# Side-chain changes in a minibinder against an Eggerthellaceae Fido domain

The binder covers a surface of helices and loops on a Fido domain-containing protein from Eggerthellaceae, where nonpolar side chains lie among arginines and glutamates. All structures are modeled, and every effect on binding is a prediction rather than a measurement.

Target sequence: MIIRGAEHLPPAANQVNQLMMQLVYEYNHDEGGDPFLREARFHVRFERVHPFEDGNGRTGRILVNRGLMRAGLAPVVILVEERAAYMDLLARSDYDGLAAMLRRLSEAETERMERFAEL

Starting 72-residue binder: MRLNFREVYEKALKEYPDSYIVELALAYLASRPDEDSEDYKWAKEKLEELGVDAEEIAEKLKKIIREIMEER

Structure prediction before any mutation:
């Protein structure tokens, strides 16, 4: 890595690994009781680390849904109409806004999937 | 009593003991209302690459959900 002025900054695999290890540690030691905020902070940070050459968004969303379901909560999908707002939240590192979006989408998905038993 | 998705996840793992497949299948099922979404297209593609029929596993997940809801 070149630190001096105008440099070409190569990918540093050990920097990505260190950032990911720190992110996982913080996730596993999250003191809050709000699973949506925990997942939102992880997701924003995961996407900023950008650990893979391709598929970071989709991988990150799979990980969010794993965490939600292990907490008993419905998985979410970022629908086409939600995508612009979702991308803006990521760009602004808006943890609270993303947590609110995840909560809203998860609660709506619970209702949708519960209807599989009704009709 | 609200559907508990941890129970859905755990029951799905008994039939598909690969968490990645179960997670793809749940993403596929959740995205069905919007087939233009990136997650729908990707989950379907990845399931098929793994030799899993996306519609078949989605119907299995619906059955699991119905069974959980009927036990209430």
């Amino acid at each position: 890595m070149i630190i001096r002025g105008a440099e070409h900054l190569p990918p540093a695999a050990n920097q990505v690994n260190q950032l990911m290890m720190q992110l996982v540690y913080e996730y596993n030691h999250d003191e809050g009781g709000d699973p949506f905020l925990r997942e939102a902070r992880f997701h924003v940070r995961f996407e900023r680390v950008h650990p893979f050459e391709d598929g970071n968004g989709r991988t990150g969303r799979i990980l969010v849904n794993r965490g939600l379901m292990r907490a008993g909560l419905a998985p979410v999908v970022i629908l086409v109409e939600e995508r612009a707002a979702y991308m803006d939240l990521l760009a602004r590192s808006d943890y609270d806004g993303l947590a609110a979006m995840l909560r809203r989408l998860s609660e709506a998905e619970t209702e949708r999937m519960e209807r599989f038993a009704e009709l | 009593m609200r559907l508990n998705f941890r129970e859905v996840y755990e029951k799905a793992l008994k039939e598909y003991p690969d968490s990645y497949i179960v997670e793809l299948a749940l993403a596929y099922l959740a995205s069905r209302p919007d087939e233009d979404s990136e997650d729908y297209k990707w989950a379907k593609e990845k399931l098929e690459e793994l030799g899993v029929d996306a519609e078949e596993i989605a119907e299995k997940l619906k059955k699991i959900i119905r069974e959980i809801m009927e036990e209430r």

Each variant is made from, and compared with, the best design so far, called the template.

## p.Ala30Leu

Binder Ala30, in helix 2, touches target Glu109. With leucine, the predicted interface is about as strong as before. Leu30 reaches target Phe116 and makes a backbone hydrogen bond to Arg112, but binder Leu29 loses its equivalent bond, suggesting an even trade. The template stands.

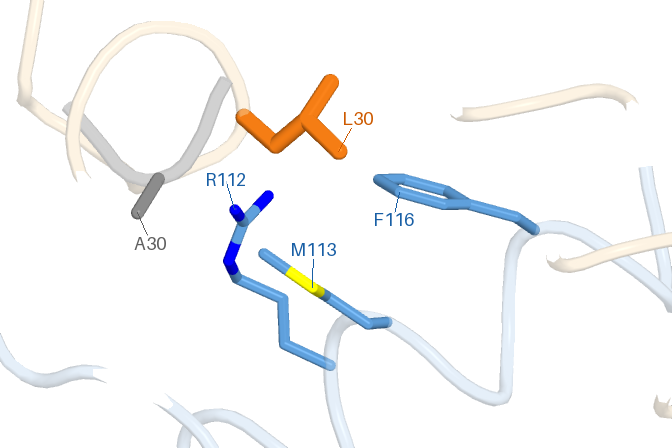
The p.Ala30Leu site (old side chain gray, new orange), with target Arg112, Met113 and Phe116 in blue. In every panel, a dashed line is a polar contact in that particular model; the text counts only contacts that most of the models share.

## p.Arg6His and p.Ala30Arg

Binder Arg6, in helix 1, shares a backbone hydrogen bond with target Met69, while Ala30 meets target Glu109. Predicted binding heavily favors the template. No reliable pose emerges, so contacts cannot show which change is responsible.

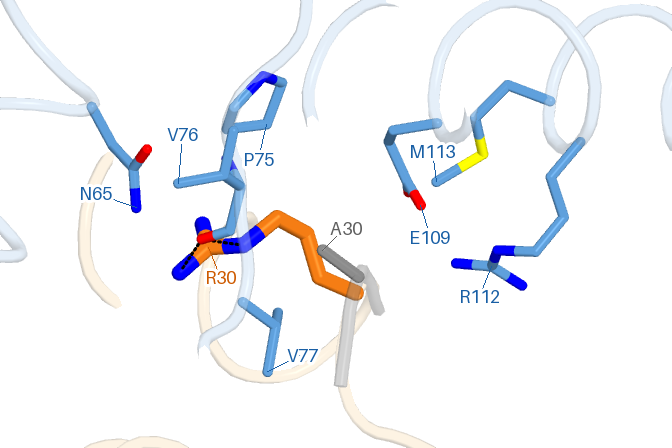
The p.Ala30Arg site, with target Pro75, Val77, Glu109 and Arg112.

## p.Leu26Phe and p.Ala30Leu

In binder helix 2, Leu26 rests on target Met69 and Ala30 on target Glu109. Modeled recognition is better, and this variant becomes the template. Phe26 adds target Pro75, while Leu30 covers target Pro75, Val76, Val77 and Glu109. Since Leu30 alone is neutral, the ring probably supplies the gain, perhaps by helping both residues settle against this nonpolar loop.

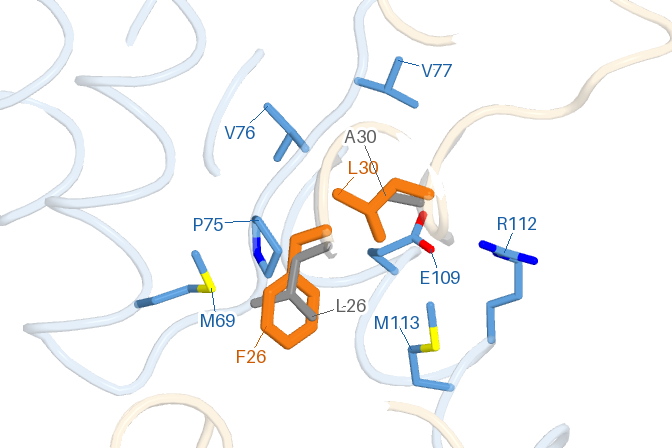
The p.Leu26Phe and p.Ala30Leu sites, with target Met69, Pro75, Val76 and Val77.

## p.Phe26Leu and p.Met69Ser

Binder Phe26 touches target Met69 and Pro75; the binder's own Met69, in helix 4, touches target Glu114 and Ala117. Predicted binding declines steeply, so the template stays. Leu26 loses target Pro75 and Ser69 only grazes target Ala117, so reduced packing at either site could contribute.

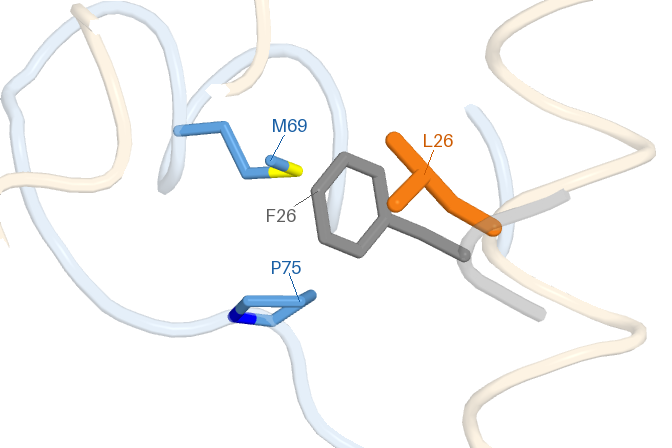
The p.Phe26Leu site, with target Met69 and Pro75.

## p.Met1Tyr and p.Phe5Thr

The binder's terminal Met1 brushes target Glu114, while Phe5, in helix 1, sits among target Met69, Leu73, Ala74, Pro75, Thr110 and Met113. The computed hold is looser, and neither change is kept. Tyr1 finds no lasting partner. Thr5 hydrogen-bonds to the target loop backbone but misses target Met69, Pro75 and Thr110, suggesting that polar bonds replace the ring poorly.

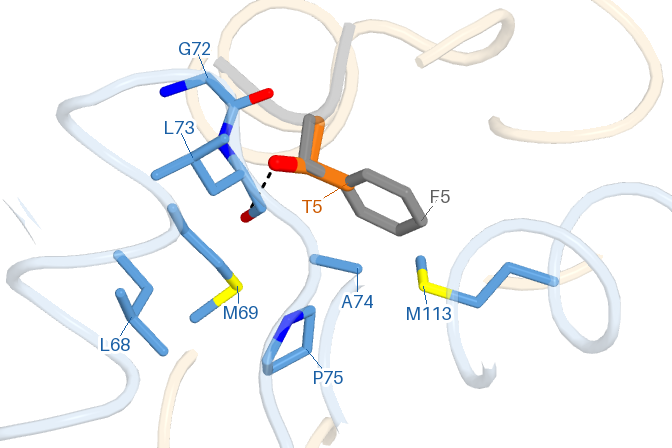
The p.Phe5Thr site, with target Gly72, Leu73, Ala74 and Met113.

## p.Glu23Gln

Binder Glu23, in helix 2, touches target Ile62 and forms a salt bridge with target Arg66. The variant is expected to bind about equally well and is not adopted. Gln23 still touches both and adds target Asn65, while binder Ser19 hydrogen-bonds to that arginine. The salt bridge appears replaceable.

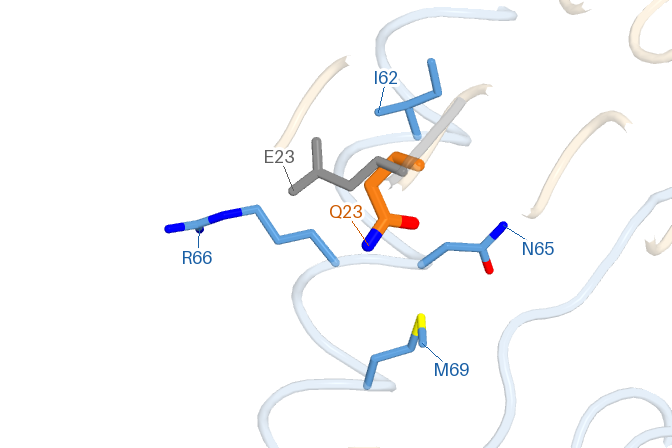
The p.Glu23Gln site, with target Ile62, Asn65 and Arg66.

## p.Tyr9Phe and p.Arg66Met

Binder Tyr9, in helix 1, contacts target Met69 and Arg70; binder Arg66, in helix 4, skims target Phe116 and Ala117. The modeled interface becomes neither appreciably stronger nor weaker, leaving the template in place. Phe9 retains only target Met69, and Met66 rests on target Phe116, possibly offsetting shifts.

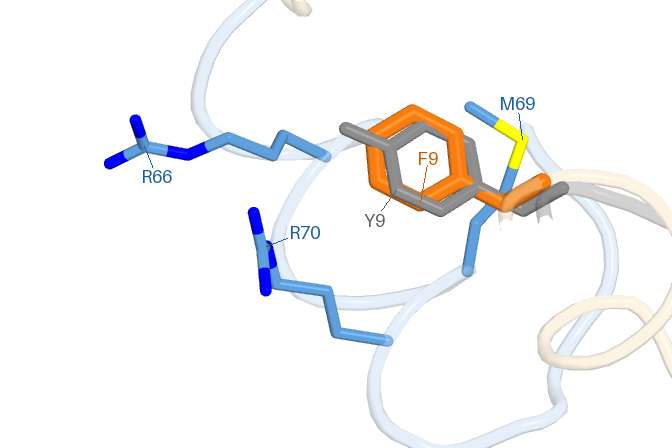
The p.Tyr9Phe site, with target Arg66, Met69 and Arg70.

## p.Arg6Lys and p.Arg32Glu

Binder Arg6 hydrogen-bonds to the backbones of target Met69 and Arg70. Binder Arg32, in helix 2, pairs with target Glu109 but lies near the like-charged target Arg112. The predicted advantage goes to the variant, now the template. Lys6 keeps the bond to target Met69 and touches target Arg70, while Glu32 has no persistent contact. Relief of repulsion may help, though neither change is tested alone.

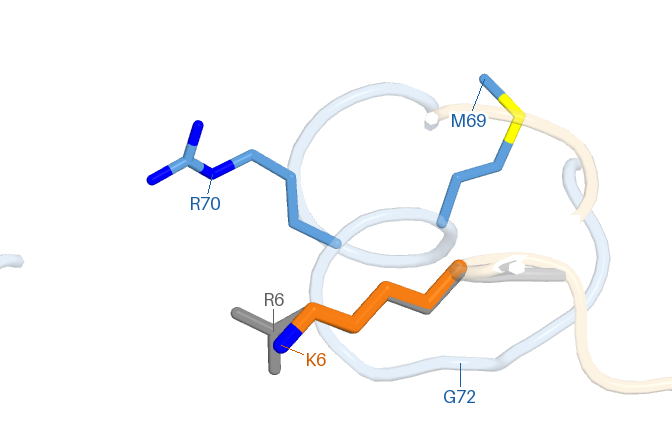
The p.Arg6Lys site, with target Met69, Arg70 and Gly72.

## p.Lys6Pro

Binder Lys6 bonds through its backbone to target Met69 and leans on target Arg70. Predicted recognition is much poorer, and lysine stays. The model yields no dependable pose; proline, which lacks an amide hydrogen and restricts the backbone, may distort helix 1 beside Phe5.

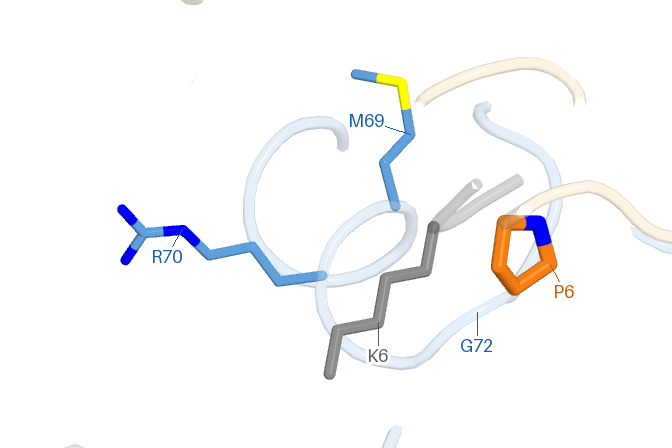
The p.Lys6Pro site, with target Met69, Arg70 and Gly72.

## p.Phe5Tyr and p.Leu30Gln

Binder Phe5 and Leu30 both lie against the target loop around Pro75. Computed binding declines, and the template stands. Tyr5 keeps the loop but loses target Thr110 and Met113; Gln30 bonds to the backbone of target Val76 but loses target Glu109. Added polarity may suit either site poorly.

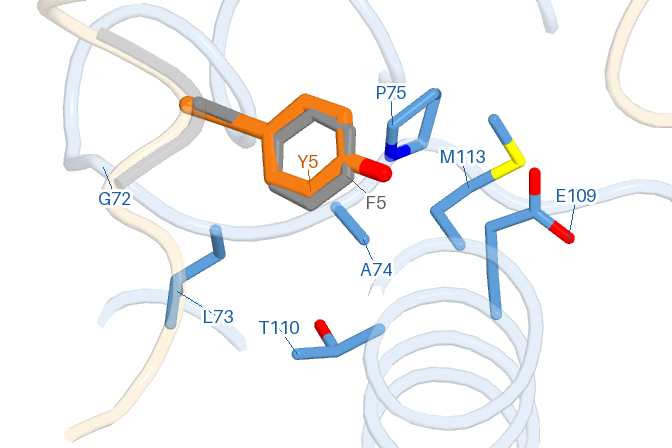
The p.Phe5Tyr site, with target Pro75, Thr110 and Met113.

## p.Lys6Asn and p.Glu23Arg

Binder Lys6 meets target Met69 and Arg70, and Glu23 pairs with target Arg66. The predicted hold is far looser, so both changes are dropped. Asn6 gains a hydrogen bond to target Arg70, but Arg23 puts positive charge beside target Arg66, a plausible source of repulsion.

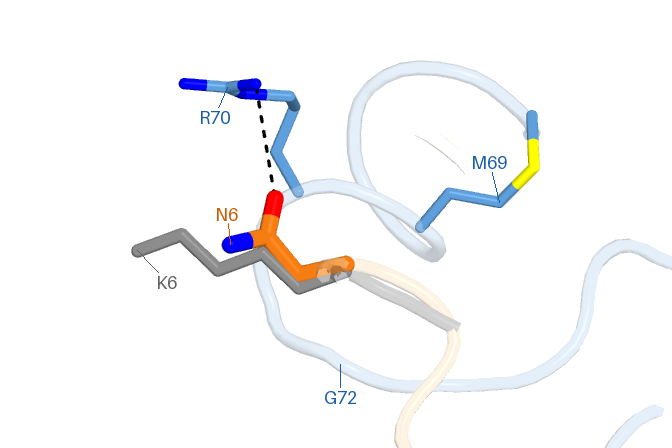
The p.Lys6Asn site, with target Met69, Arg70 and Gly72.

## p.Arg2Lys and p.Lys6Tyr

Arg2, in the binder's opening loop, touches target Thr110 and forms a salt bridge with target Glu114; Lys6 meets target Met69 and Arg70. The variant is expected to bind less well and is set aside. Tyr6 preserves its predecessor's contacts, whereas Lys2 loses the bridge, perhaps through shorter reach.

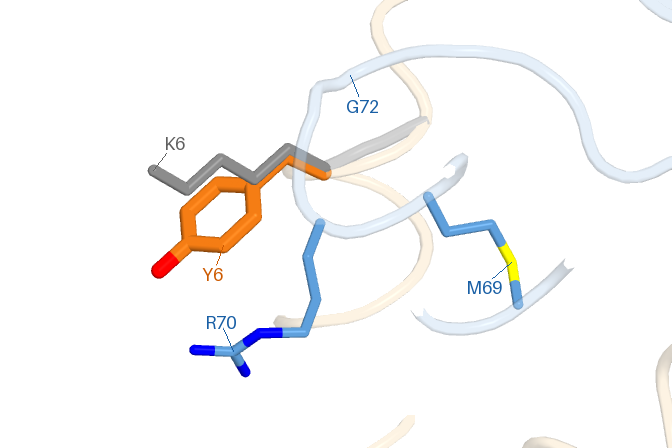
The p.Lys6Tyr site, with target Met69, Arg70 and Gly72.

## p.Arg2Glu and p.Asp39Ile

Binder Arg2 pairs with target Glu114, and Asp39, in helix 3, with target Arg61. The modeled interface weakens, and the template remains. Glu2 scarcely reaches the target, and Ile39 lies against target Arg58 instead. Losing either salt bridge could explain the decline.

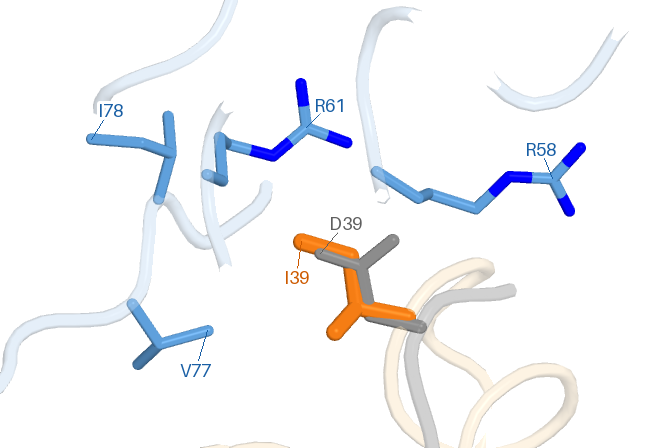
The p.Asp39Ile site, with target Arg58 and Arg61.

## p.Tyr9Met

Binder Tyr9 contacts target Met69 and Arg70. Predicted binding favors the variant, which becomes the template. Met9 touches only target Met69, while binder Phe5 and Lys6 gain loop contacts and Lys6 loses its backbone hydrogen bond. A flexible side chain may let helix 1 seat better than either aromatic ring allows.

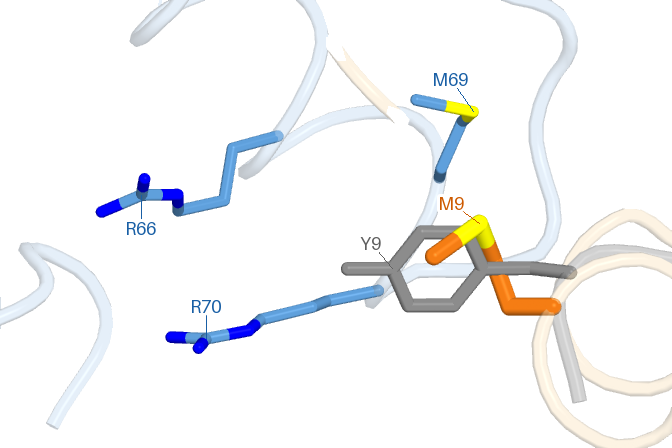
The p.Tyr9Met site, with target Arg66, Met69 and Arg70.

## p.Phe26Asp

Binder Phe26 now spans target Met69, Pro75 and Met113. Computed binding falls sharply, so phenylalanine stays. Asp26 makes no sustained contact, probably because a short, charged side chain neither fills nor suits this nonpolar patch.

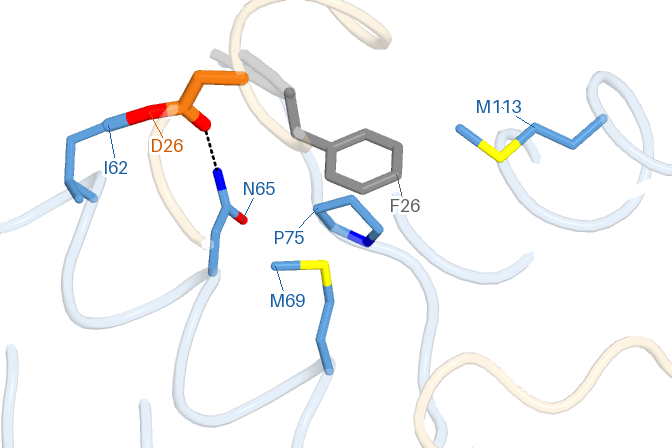
The p.Phe26Asp site, with target Met69, Pro75 and Met113.

## p.Leu50Tyr and p.Met69Ile

Binder Leu50, in helix 3, has no regular target partner; binder Met69 touches target Glu114 and Ala117. The predicted hold is tighter, and both changes enter the template. Their own contacts are unchanged, but binder Leu30 gains target Met113, and binder Ile65 and Arg66 gain target Phe116. The benefit may therefore be indirect, from either change.

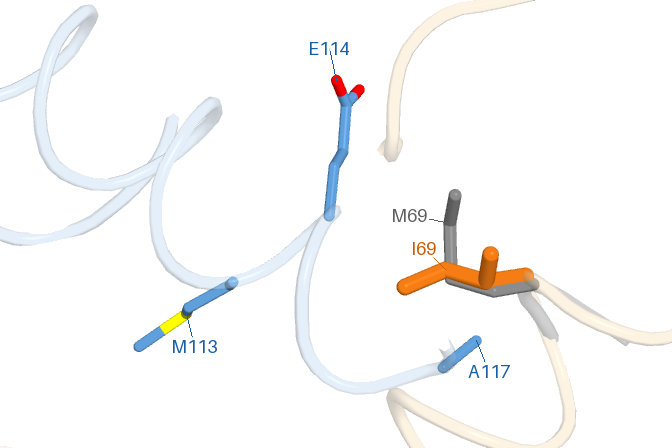
The p.Met69Ile site, with target Met113, Glu114 and Ala117.

## p.Trp42Arg

Binder Trp42, in helix 3, lies against target Arg58. The variant is expected to be far less able to bind and is discarded. Arg42 still meets that residue, but like-charge repulsion probably replaces a favorable contact between ring and cation.

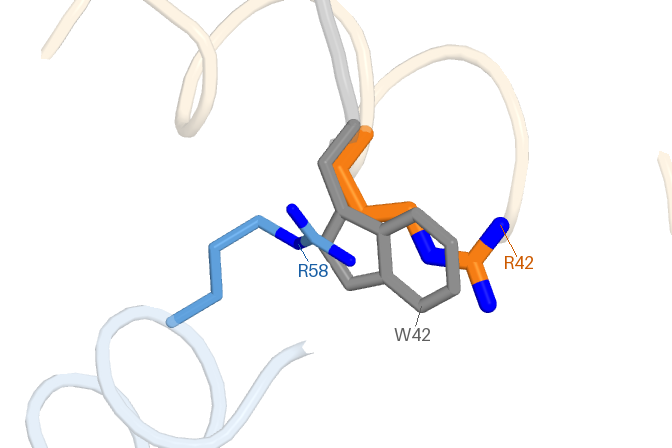
The p.Trp42Arg site, with target Arg58.

## p.Ser31Thr and p.Asp39Leu

Binder Ser31, in helix 2, grazes target Val77, while Asp39 pairs with target Arg61. The predicted interface becomes much weaker, and the template is retained. Both new residues merely brush target Val77. The lost salt bridge is a likely cause, though threonine may contribute.

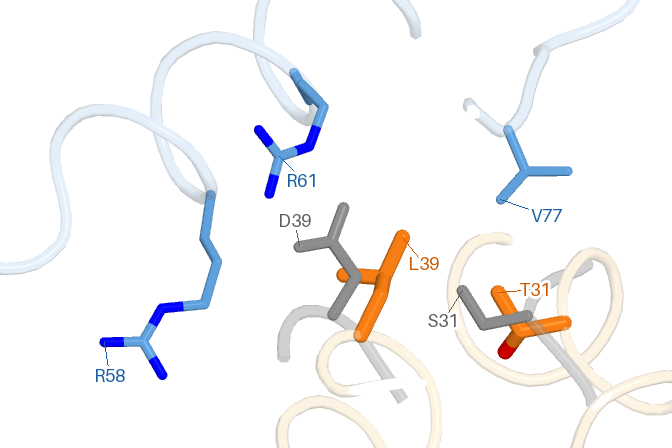
The p.Ser31Thr and p.Asp39Leu sites, with target Arg58, Arg61 and Val77.

## The resulting design

The best design carries p.Arg6Lys, p.Tyr9Met, p.Leu26Phe, p.Ala30Leu, p.Arg32Glu, p.Leu50Tyr and p.Met69Ile. Its interface is modeled with confidence, and its predicted binding far exceeds that of the starting binder.

Final sequence: MRLNFKEVMEKALKEYPDSYIVELAFAYLLSEPDEDSEDYKWAKEKLEEYGVDAEEIAEKLKKIIREIIEER

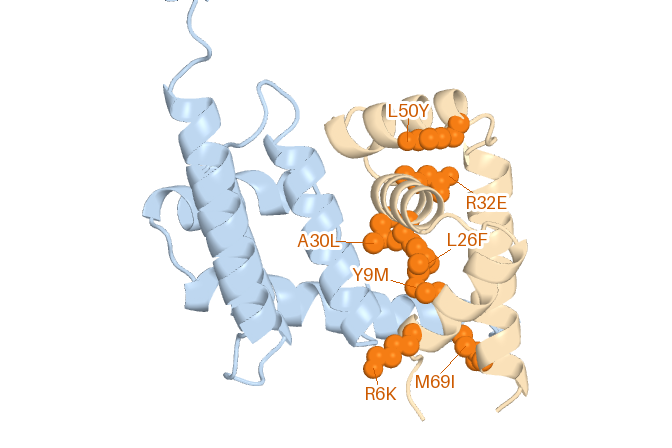
The final complex, with the target pale blue, the binder pale orange and changed side chains as orange spheres.

## What the predictions favor

The predictions favor a nonpolar center over target Met69, Met113 and the loop around Pro75. The binder supplies it with phenylalanines at positions 5 and 26, leucine at 30 and a flexible methionine at 9, while helix 4 covers target Phe116 and Ala117.

Around this center, they favor binder Trp42 against target Arg58 and either glutamate or glutamine at 23. Evidence from paired changes also supports binder Asp39 opposite target Arg61 and binder Arg2 opposite target Glu114. Binder Lys6 with Glu32, and Tyr50 with Ile69, are supported only as pairs.

The models disfavor proline at binder position 6, aspartate at 26 and positive charge facing the target's arginines. With less certainty, they also argue against smaller or more polar residues at 5, 30 and 69, and against giving up the salt bridges at 2 and 39.